Scientist: The target is an RsmD family RNA methyltransferase from Chloracidobacterium: MRVIAGIHKGRRLRSEPGLRVRPTSDRLRETLFNILAPRIGDKTFLDLCAGSGAVGIEALSRGAARATFVEHSRRALVALMENLARCGIGEEAEVVQRDAVSAVKQFIQVGRRFDLIFCDPPYASPLYDPLFELLGTQPLLDEDGWFIVEHHAKHAVVETIGDLRRFRAVQQGESTLSFFSRW

The starting design is a 67-residue minibinder: MSEETREERREAIEEYINFFRFLIRQLKNSDASEDFIEIALIAFIEFSIRFREKMKELLRRDEEDER

Computed backbone of the complex, before any changes:
């Protein structure tokens, strides 16, 4: 897979072998960042299920000021570190070795806020409900920020998460991107 | 050394320094595990090898330009 656009365009990224049948496709990633284009510049980006880092690296390539990559898997972390190195990405990246729920709890505890948050848990993951509860009840997303979840097209996702309202959904193939912001 | 080669050298050095600073920050994290430290060291070694090869290429190009 490759970085699609921006300052790292065309860099090859290592994928990790794993149980995921389909990581976020190049097409879906392109759609996501075309939608984010007016908002990504100089913003903070949180990739809660980073994997090999394709999404967070794309965010940096397209002008995000900082990206935080949350990943707990050793194999995924090896790929992530190599991909950051291949791109020459340095202090603009933060790598957090935790599961997504634990990382979010820690960020909330220390008062972190993010402009854009992306989550792509494995299909049928039990993470959807705990993450949504935290995002809907705790201060993590910036007031003008967007939360984006990639989910299977056949799995319904709620229209609201506490103070967050879904304002857009985009389906491509088996996947849907759902976009949430504060109302 | 041509101006183009000089600029490529500056960029390569800056990228190496930036990756090294990234590794230092990651190693200073209070949550760094033994496994994560090992992964970071492997990544650093691989990046250092690529940096060396880039410096060799730029030196080779500079020698050709000076002939």
């Amino acid at each position: 897979m490759r970085v699609i656009a921006g300052i790292h365009k065309g860099r090859r990224l290592r994928s990790e072998p794993g149980l995921r049948v389909r990581p976020t496709s190049d097409r879906l990633r392109e759609t996501l960042f075309n939608i984010l284009a007016p908002r990504i510049g100089d913003k903070t980006f949180l990739d809660l299920c980073a994997g090999s880092g394709a999404v967070g690296i794309e965010a940096l390539s397209r002008g995000a000021a900082r990206a935080t990559f949350v990943e707990h898997s050793r194999r995924a972390l090896v790929a992530l570190m190599e991909n950051l190195a291949r791109c020459g990405i340095g202090e603009e990246a933060e790598v957090v070795q935790r599961d997504a729920v634990s990382a979010v709890k820690q960020f909330i505890q220390v008062g972190r806020r993010f402009d854009l948050i992306f989550c792509d848990p494995p299909y049928a993951s039990p993470l959807y409900d705990p993450l949504f509860e935290l995002l809907g009840t705790q201060p993590l997303l910036d007031e003008d920020g967007w939360f984006i979840v990639e989910h299977h097209a056949k799995h319904a996702v709620v229209e609201t998460i506490g103070d967050l309202r879904r304002f857009r959904a985009v389906q491509q193939g088996e996947s849907t991107l759902s976009f949430f912001s504060r109302w | 050394m041509s101006e183009e080669t000089r600029e490529e050298r500056r960029e390569a050095i800056e990228e190496y320094i930036n990756f090294f600073r990234f590794l230092i920050r990651q190693l200073k994290n209070s949550d760094a595990s033994e496994d994560f430290i090992e992964i970071a060291l492997i990544a650093f070694i691989e990046f250092s090898i690529r940096f060396r090869e880039k410096m060799k290429e730029l030196l080779r190009r500079d020698e050709e330009d000076e002939r």

How does it sit on the target?

Colleague: It has two helices joined by a loop, and the predictions give it no reliable position on the target. Every structure and binding outcome here comes from computation, not from measurement.

Scientist: The first step changes the binder by F19L, F22A and R25F in the first helix and S33G in the loop. What happens?

Colleague: None of the old residues has a defined partner. The design is predicted to bind worse, so the start remains the incumbent. The variant has no dependable placement either, leaving no contacts to explain the drop.

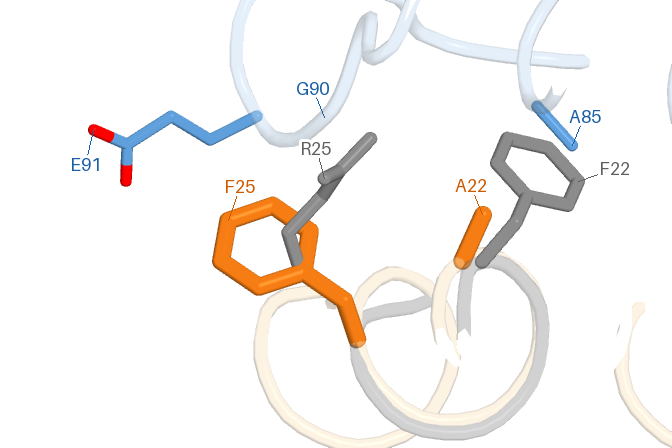
F22A and R25F near the target's Ala85, Gly90 and Glu91, with the old binder laid onto the new pose, old side chains gray, new ones orange and target residues blue. The close-ups each come from a single predicted structure, whose polar contacts are dashed; the description keeps to bonds found in a majority of the models.

Scientist: What about F22N alone, making that aromatic position small and polar?

Colleague: Phe22 has no established contacts to lose, and predicted affinity stays about level. Asn22 only grazes the target's Ile89 and Gly90, probably too lightly to help. The change is dropped.

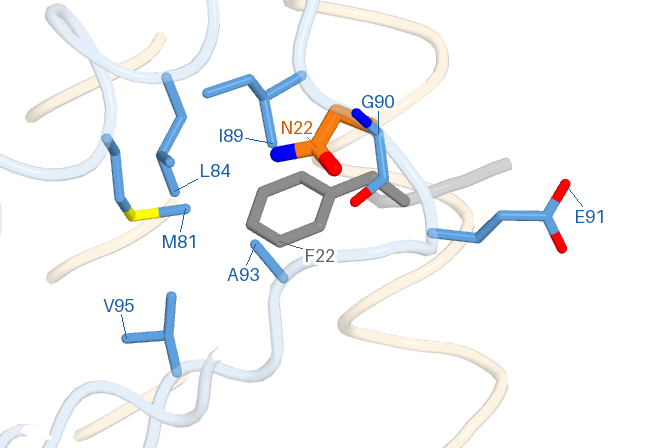
F22N with the target's Met81, Leu84, Ile89 and Gly90.

Scientist: And F22Y and Q26A in the first helix, with E46D and F47M in the second?

Colleague: Again the original residues have no known partners. The modelled interaction is essentially unchanged, and the binder's position remains uncertain. The incumbent stays.

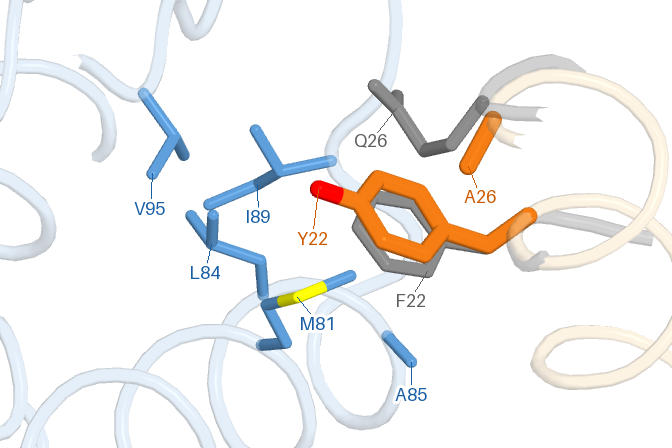
F22Y and Q26A near the target's Met81, Leu84 and Ala85, with the old binder overlaid on the new pose.

Scientist: D31Y swaps an acid in the loop for an aromatic ring. What does that do?

Colleague: Asp31 has no assigned contact, and the variant is predicted to bind about as well as the start. Tyr31 brings no trustworthy pose and is not kept.

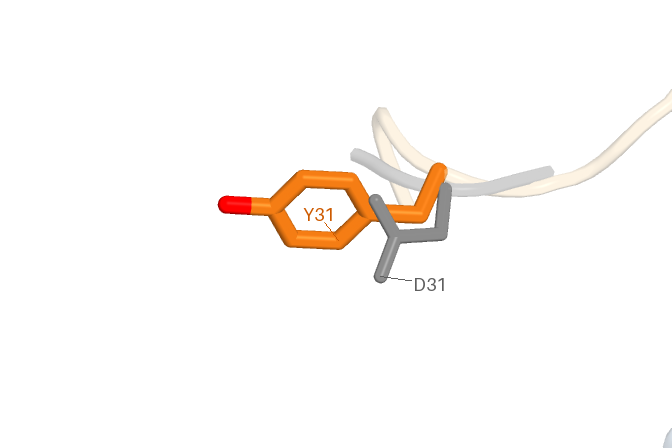
D31Y with the old binder overlaid on the new pose and no target residue close enough to draw.

Scientist: Next come R21K, F22Y and L23A in the first helix, plus F47V in the second.

Colleague: These also replace residues without defined contacts. Predicted affinity hardly moves, so the incumbent holds. Tyr22 does lie against the target's Leu84, Ala85 and Ile89, and Val47 against its Glu82, while Lys21 and Ala23 find no lasting partner. Touching the target evidently need not improve a design.

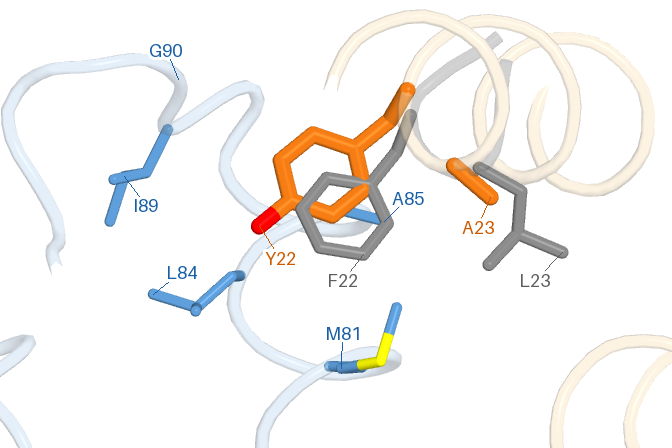
F22Y and L23A near the target's Leu84, Ala85 and Ile89, with the old binder overlaid on the new pose.

Scientist: What if F19Y adds just a hydroxyl to that first-helix ring?

Colleague: Phe19 has no settled partner in the start, and the modelled interaction is about as strong as before. Tyr19 rests on the target's Ala85, perhaps too small a contact to matter. It is set aside.

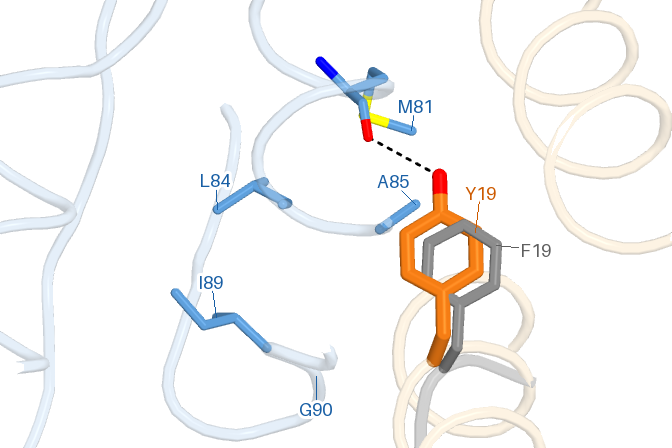
F19Y with the target's Met81, Leu84 and Ala85.

Scientist: How about Q26N, shortening an amide in the same helix?

Colleague: Gln26 has no identifiable contact, and predicted affinity is much the same. Asn26 makes no consistent contact with the target, so we stay with the start.

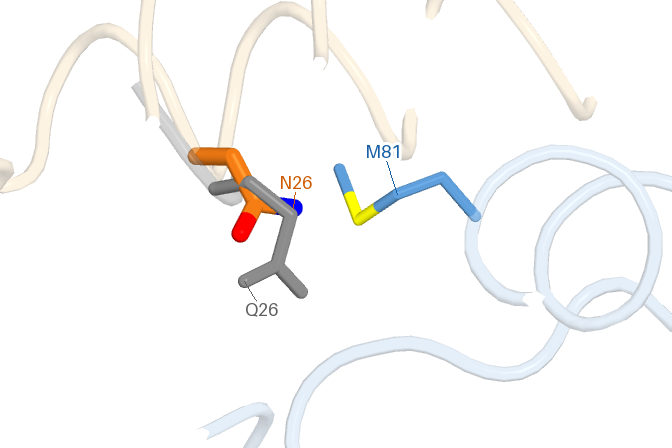
Q26N near the target's Met81, with the old binder overlaid on the new pose.

Scientist: F47L trades a second-helix ring for a branched side chain. How does it fare?

Colleague: Phe47 has no clear partner. The variant is predicted to bind neither better nor worse, its placement is still unresolved, and the change is left behind.

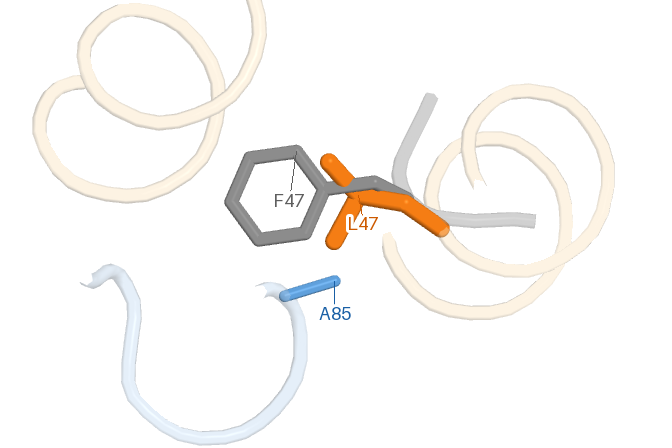
F47L near the target's Ala85.

Scientist: And F22V, keeping that first-helix position hydrophobic but smaller?

Colleague: Phe22 again has no defined contacts to give up. Predicted affinity holds steady, and Val22 yields no convincing pose. The incumbent is unchanged.

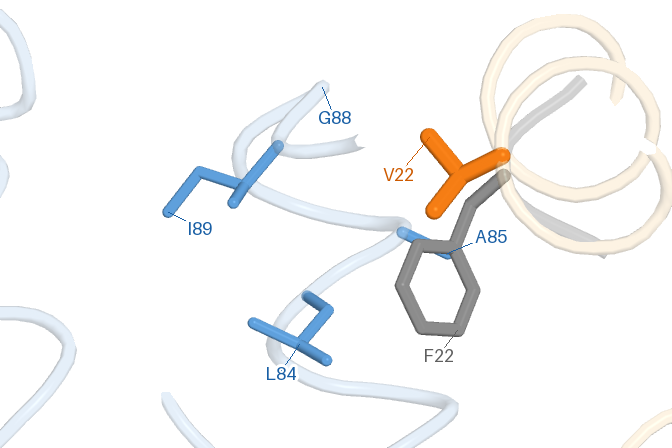
F22V near the target's Leu84, Ala85, Gly88 and Ile89.

Scientist: What about F36L, near the beginning of the second helix?

Colleague: Phe36 likewise has no reliable contacts. Predicted affinity rises sharply, and this becomes the incumbent. The binder now has a defined pose, with Leu36 against Gln97 on a target strand. Since this is the only change, it earns the credit. Leucine may fit that spot more comfortably than a broad, rigid ring.

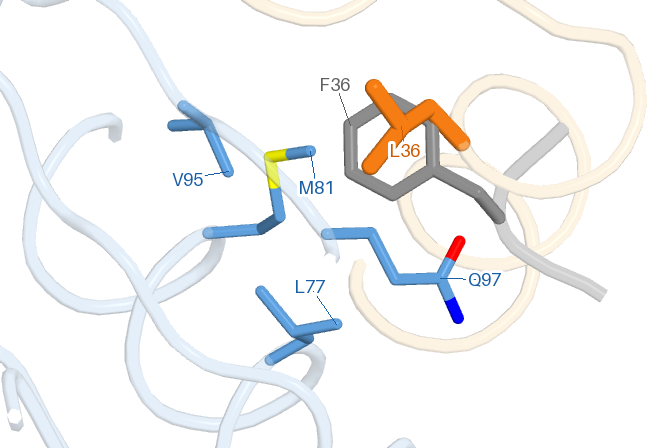
F36L with the target's Leu77, Met81, Val95 and Gln97.

Scientist: From that design, what do F19L and Q26N in the first helix do, with E38K and R50E in the second?

Colleague: Phe19 lies against the target's Glu82 and Ala85, and Gln26 brushes its Met81. Glu38 forms a salt bridge with the target's Arg74. Arg50 forms one with its Glu82, though near its Arg14 and Arg86. The modelled interaction gets much weaker, and the set is rejected. The defined pose disappears. Reversing the charges of two salt bridges plausibly turns attraction into repulsion, but no single change is isolated.

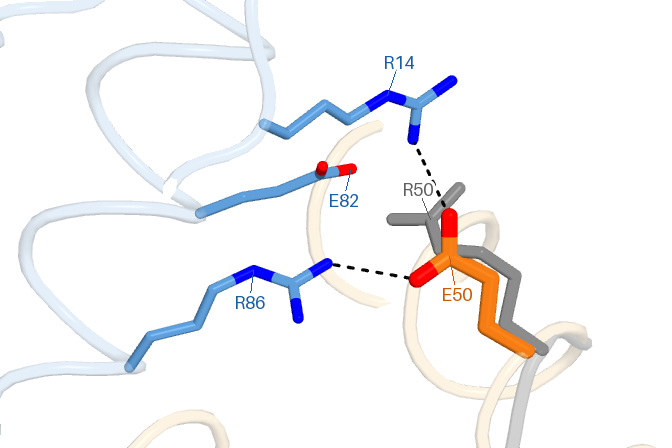
R50E with the target's Arg14, Glu82 and Arg86.

Scientist: Then I42E, R50L, M55L and E64R, all in the second helix?

Colleague: Ile42 rests on the target's Val78, Arg50 has its bridge to Glu82, and Met55 and Glu64 have no steady partners. Predicted affinity decreases greatly, so the incumbent stands. Glu42 still meets Val78 and gains a salt bridge to the target's Arg74, but Leu50 only skims its Glu82 and Arg86. Leu55 and Arg64 engage nothing consistently. Losing the Arg50 bridge and placing an acid against a hydrophobic valine may outweigh the new pairing.

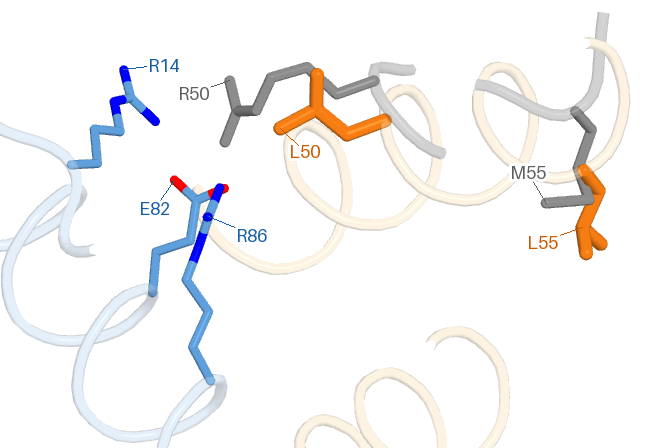
R50L and M55L with the target's Arg14, Glu82 and Arg86.

Scientist: What does Q26N do alone in this incumbent?

Colleague: Gln26 only just reaches the target's Met81. Predicted affinity is about the same, and the change is not adopted. Asn26 makes the same faint contact, suggesting that amide length matters little here.

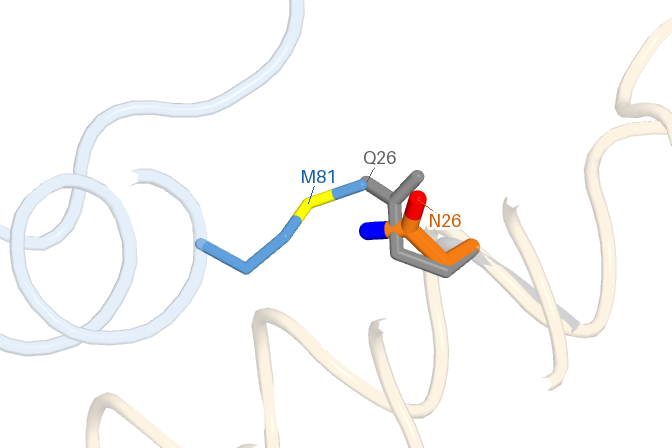
Q26N beside the target's Met81.

Scientist: Now take E15K and F19L in the first helix, with E46L and F47Y in the second.

Colleague: Glu15 forms a salt bridge with the target's Arg86, and Glu46 with its Arg14, despite sitting near its acidic Glu82. Phe19 covers the target's Glu82 and Ala85, and Phe47 its Glu82 and Arg86. The design is predicted to bind far worse and is discarded. It no longer settles in one place. Removing two bridges while altering both rings may be too much at once, though the blame cannot be divided.

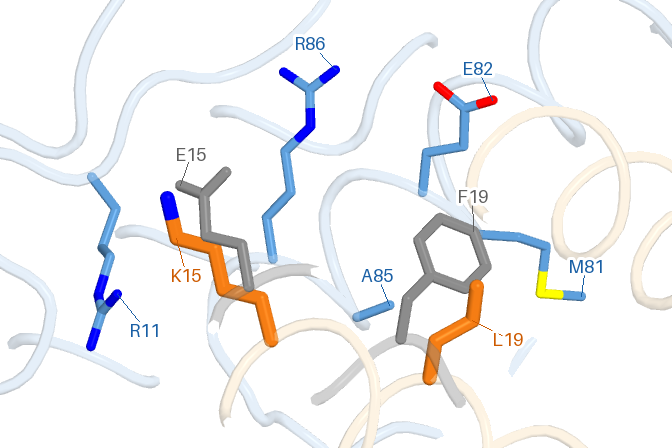
F19L and E15K with the target's Arg11, Glu82, Ala85 and Arg86.

Scientist: What about F19R in the first helix, with E38R, I39L and E46W in the second?

Colleague: Phe19 has the contacts just described, Glu38 and Glu46 pair with the target's Arg74 and Arg14, and Ile39 sits against its Arg74, Leu77 and Val78. Predicted affinity falls steeply, so none is kept. The pose shifts. Arg19 meets the target's Ala85 and Gly88 and hydrogen-bonds to its Ile89 backbone. Leu39 touches the target's Leu77, Val78 and Met81, and Trp46 its Ala85 and Arg86, while Arg38 has no stable partner. The new contacts apparently fail to replace two lost salt bridges.

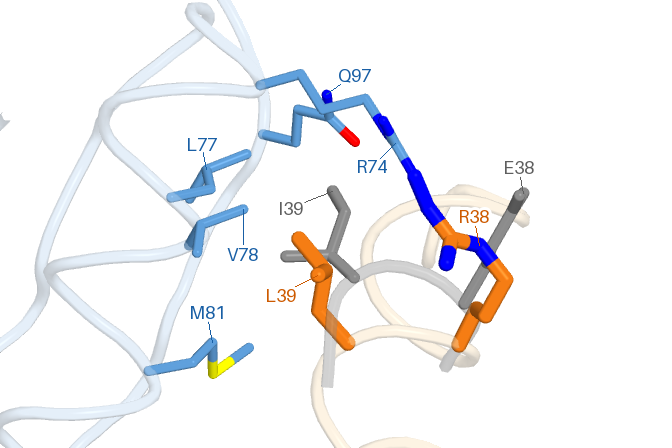
I39L and E38R with the target's Arg74, Leu77, Val78 and Met81.

Scientist: And E15R, F19Y and R25K in the first helix, with F47A in the second?

Colleague: Glu15 bridges to the target's Arg86, Phe19 lies on its Glu82 and Ala85, and Phe47 on its Glu82 and Arg86. Arg25 touches the target's Gly90 and hydrogen-bonds to its Ile89 backbone. The modelled interaction gets stronger, and all four changes enter the incumbent.

The binder shifts. Arg15 lies along the target's Arg11, Cys87 and Gly88, despite sharing Arg11's charge. Tyr19 meets the target's Leu84 and Ala85, which Ala47 only brushes. Lys25 hydrogen-bonds to the target's Glu91 backbone, though near its positive Arg66. The binder's Arg21 gains contact with Glu91, and its Phe22 trades Ala85 for Gly90 and Ala93. The first helix may be better seated on this target loop, but the credit belongs to the set.

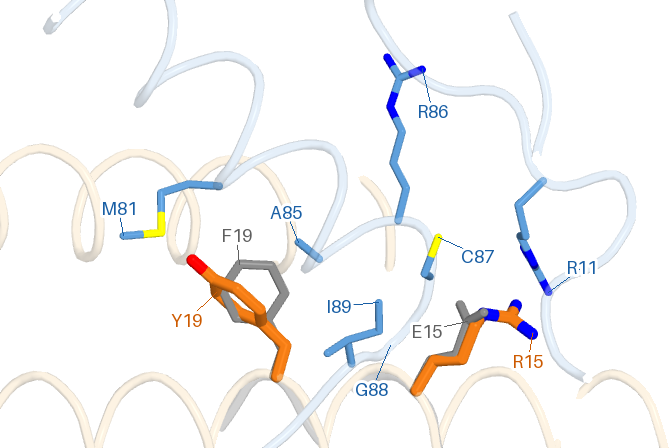
F19Y and E15R with the target's Arg11, Ala85, Arg86 and Gly88, with the old binder overlaid on the new pose.

Scientist: How do L36F, I39V, I42L and R50M fare in the second helix?

Colleague: Leu36 nestles among the target's Leu77, Met81, Val95 and Gln97, with a backbone hydrogen bond to Gln97. Ile39 covers the target's Arg74, Leu77, Val78 and Met81, Ile42 grazes its Arg74, and Arg50 pairs with its Glu82. Predicted affinity decreases sharply, and the incumbent stays.

Phe36, Val39 and Leu42 keep the same neighbors, but the hydrogen bond goes. Met50 touches the target's Arg86 with no salt bridge, and the binder's Arg21 leaves Glu91. Restoring Phe36 is a likely contributor, given the effect of F36L alone, though the lost bridge and smaller valine could also matter.

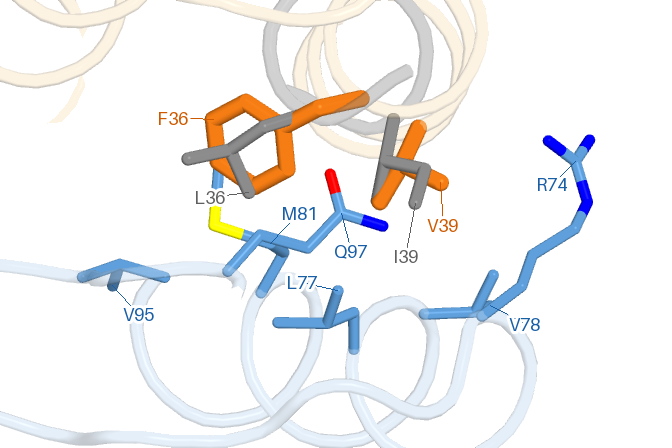
I39V and L36F with the target's Leu77, Val78, Met81, Val95 and Gln97.

Scientist: What about Y19F, L23F and Q26N in the first helix, with S33T in the loop?

Colleague: Tyr19 rests on the target's Leu84 and Ala85, while Leu23 has no regular partner. Gln26 touches the target's Val95 and hydrogen-bonds to its backbone, and Ser33 hydrogen-bonds to its Gln97. Predicted affinity increases, making this the incumbent. Phe19 and Thr33 preserve their predecessors' contacts, while Phe23 and Asn26 make no steady ones. The contacts do not explain the gain.

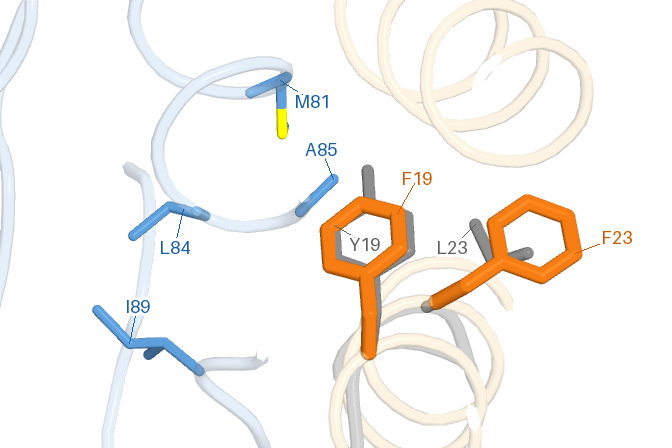
Y19F and L23F with the target's Met81, Leu84, Ala85 and Ile89.

Scientist: Which design is best overall?

Colleague: That one. It has a confidently modelled interface and is predicted to bind far better than the start. It carries E15R, L23F, R25K, Q26N, S33T, F36L and F47A, with Phe19 restored.

Its sequence is: MSEETREERREAIERYINFFRFFIKNLKNSDATEDLIEIALIAFIEASIRFREKMKELLRRDEEDER

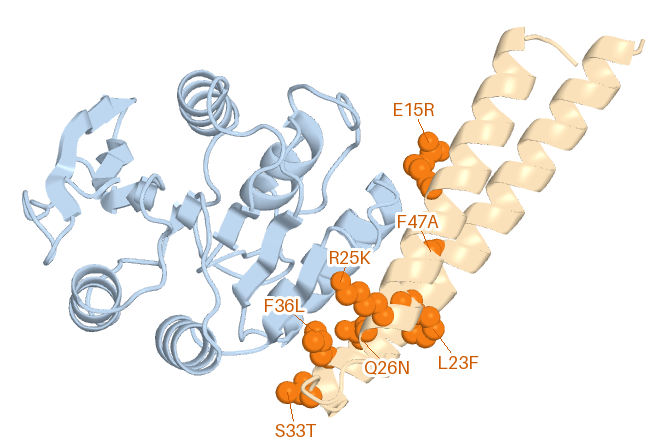
The whole final complex, with the target pale blue, the binder pale orange and side chains that differ from the start as orange spheres.

Scientist: So what does this target want from a binder?

Colleague: The predictions favor hydrophobic cover over the target helix bearing Leu77, Val78, Met81, Leu84 and Ala85, extending to Ala93 and Val95 on the neighboring strand. The binder supplies this through rings at 19 and 22, Leu36, Ile39, and small alanines at 40 and 43. Leucine at 36 has the clearest support, being the only change that helps alone.

Around that patch, they favor polar partners. The binder's Asp35 and Glu38 pair with the target's Arg74, and its Arg50 with Glu82. Binder residues Thr33 and Asp35 hydrogen-bond to the target's Gln97, while Asn18 and Lys25 bond to the target backbone at Gly88 and Glu91.

They argue against phenylalanine at binder position 36. Less certainly, because the changes come in groups, they disfavor leucine or arginine at 19, a positive charge at 38, and losing the positive charge at 50.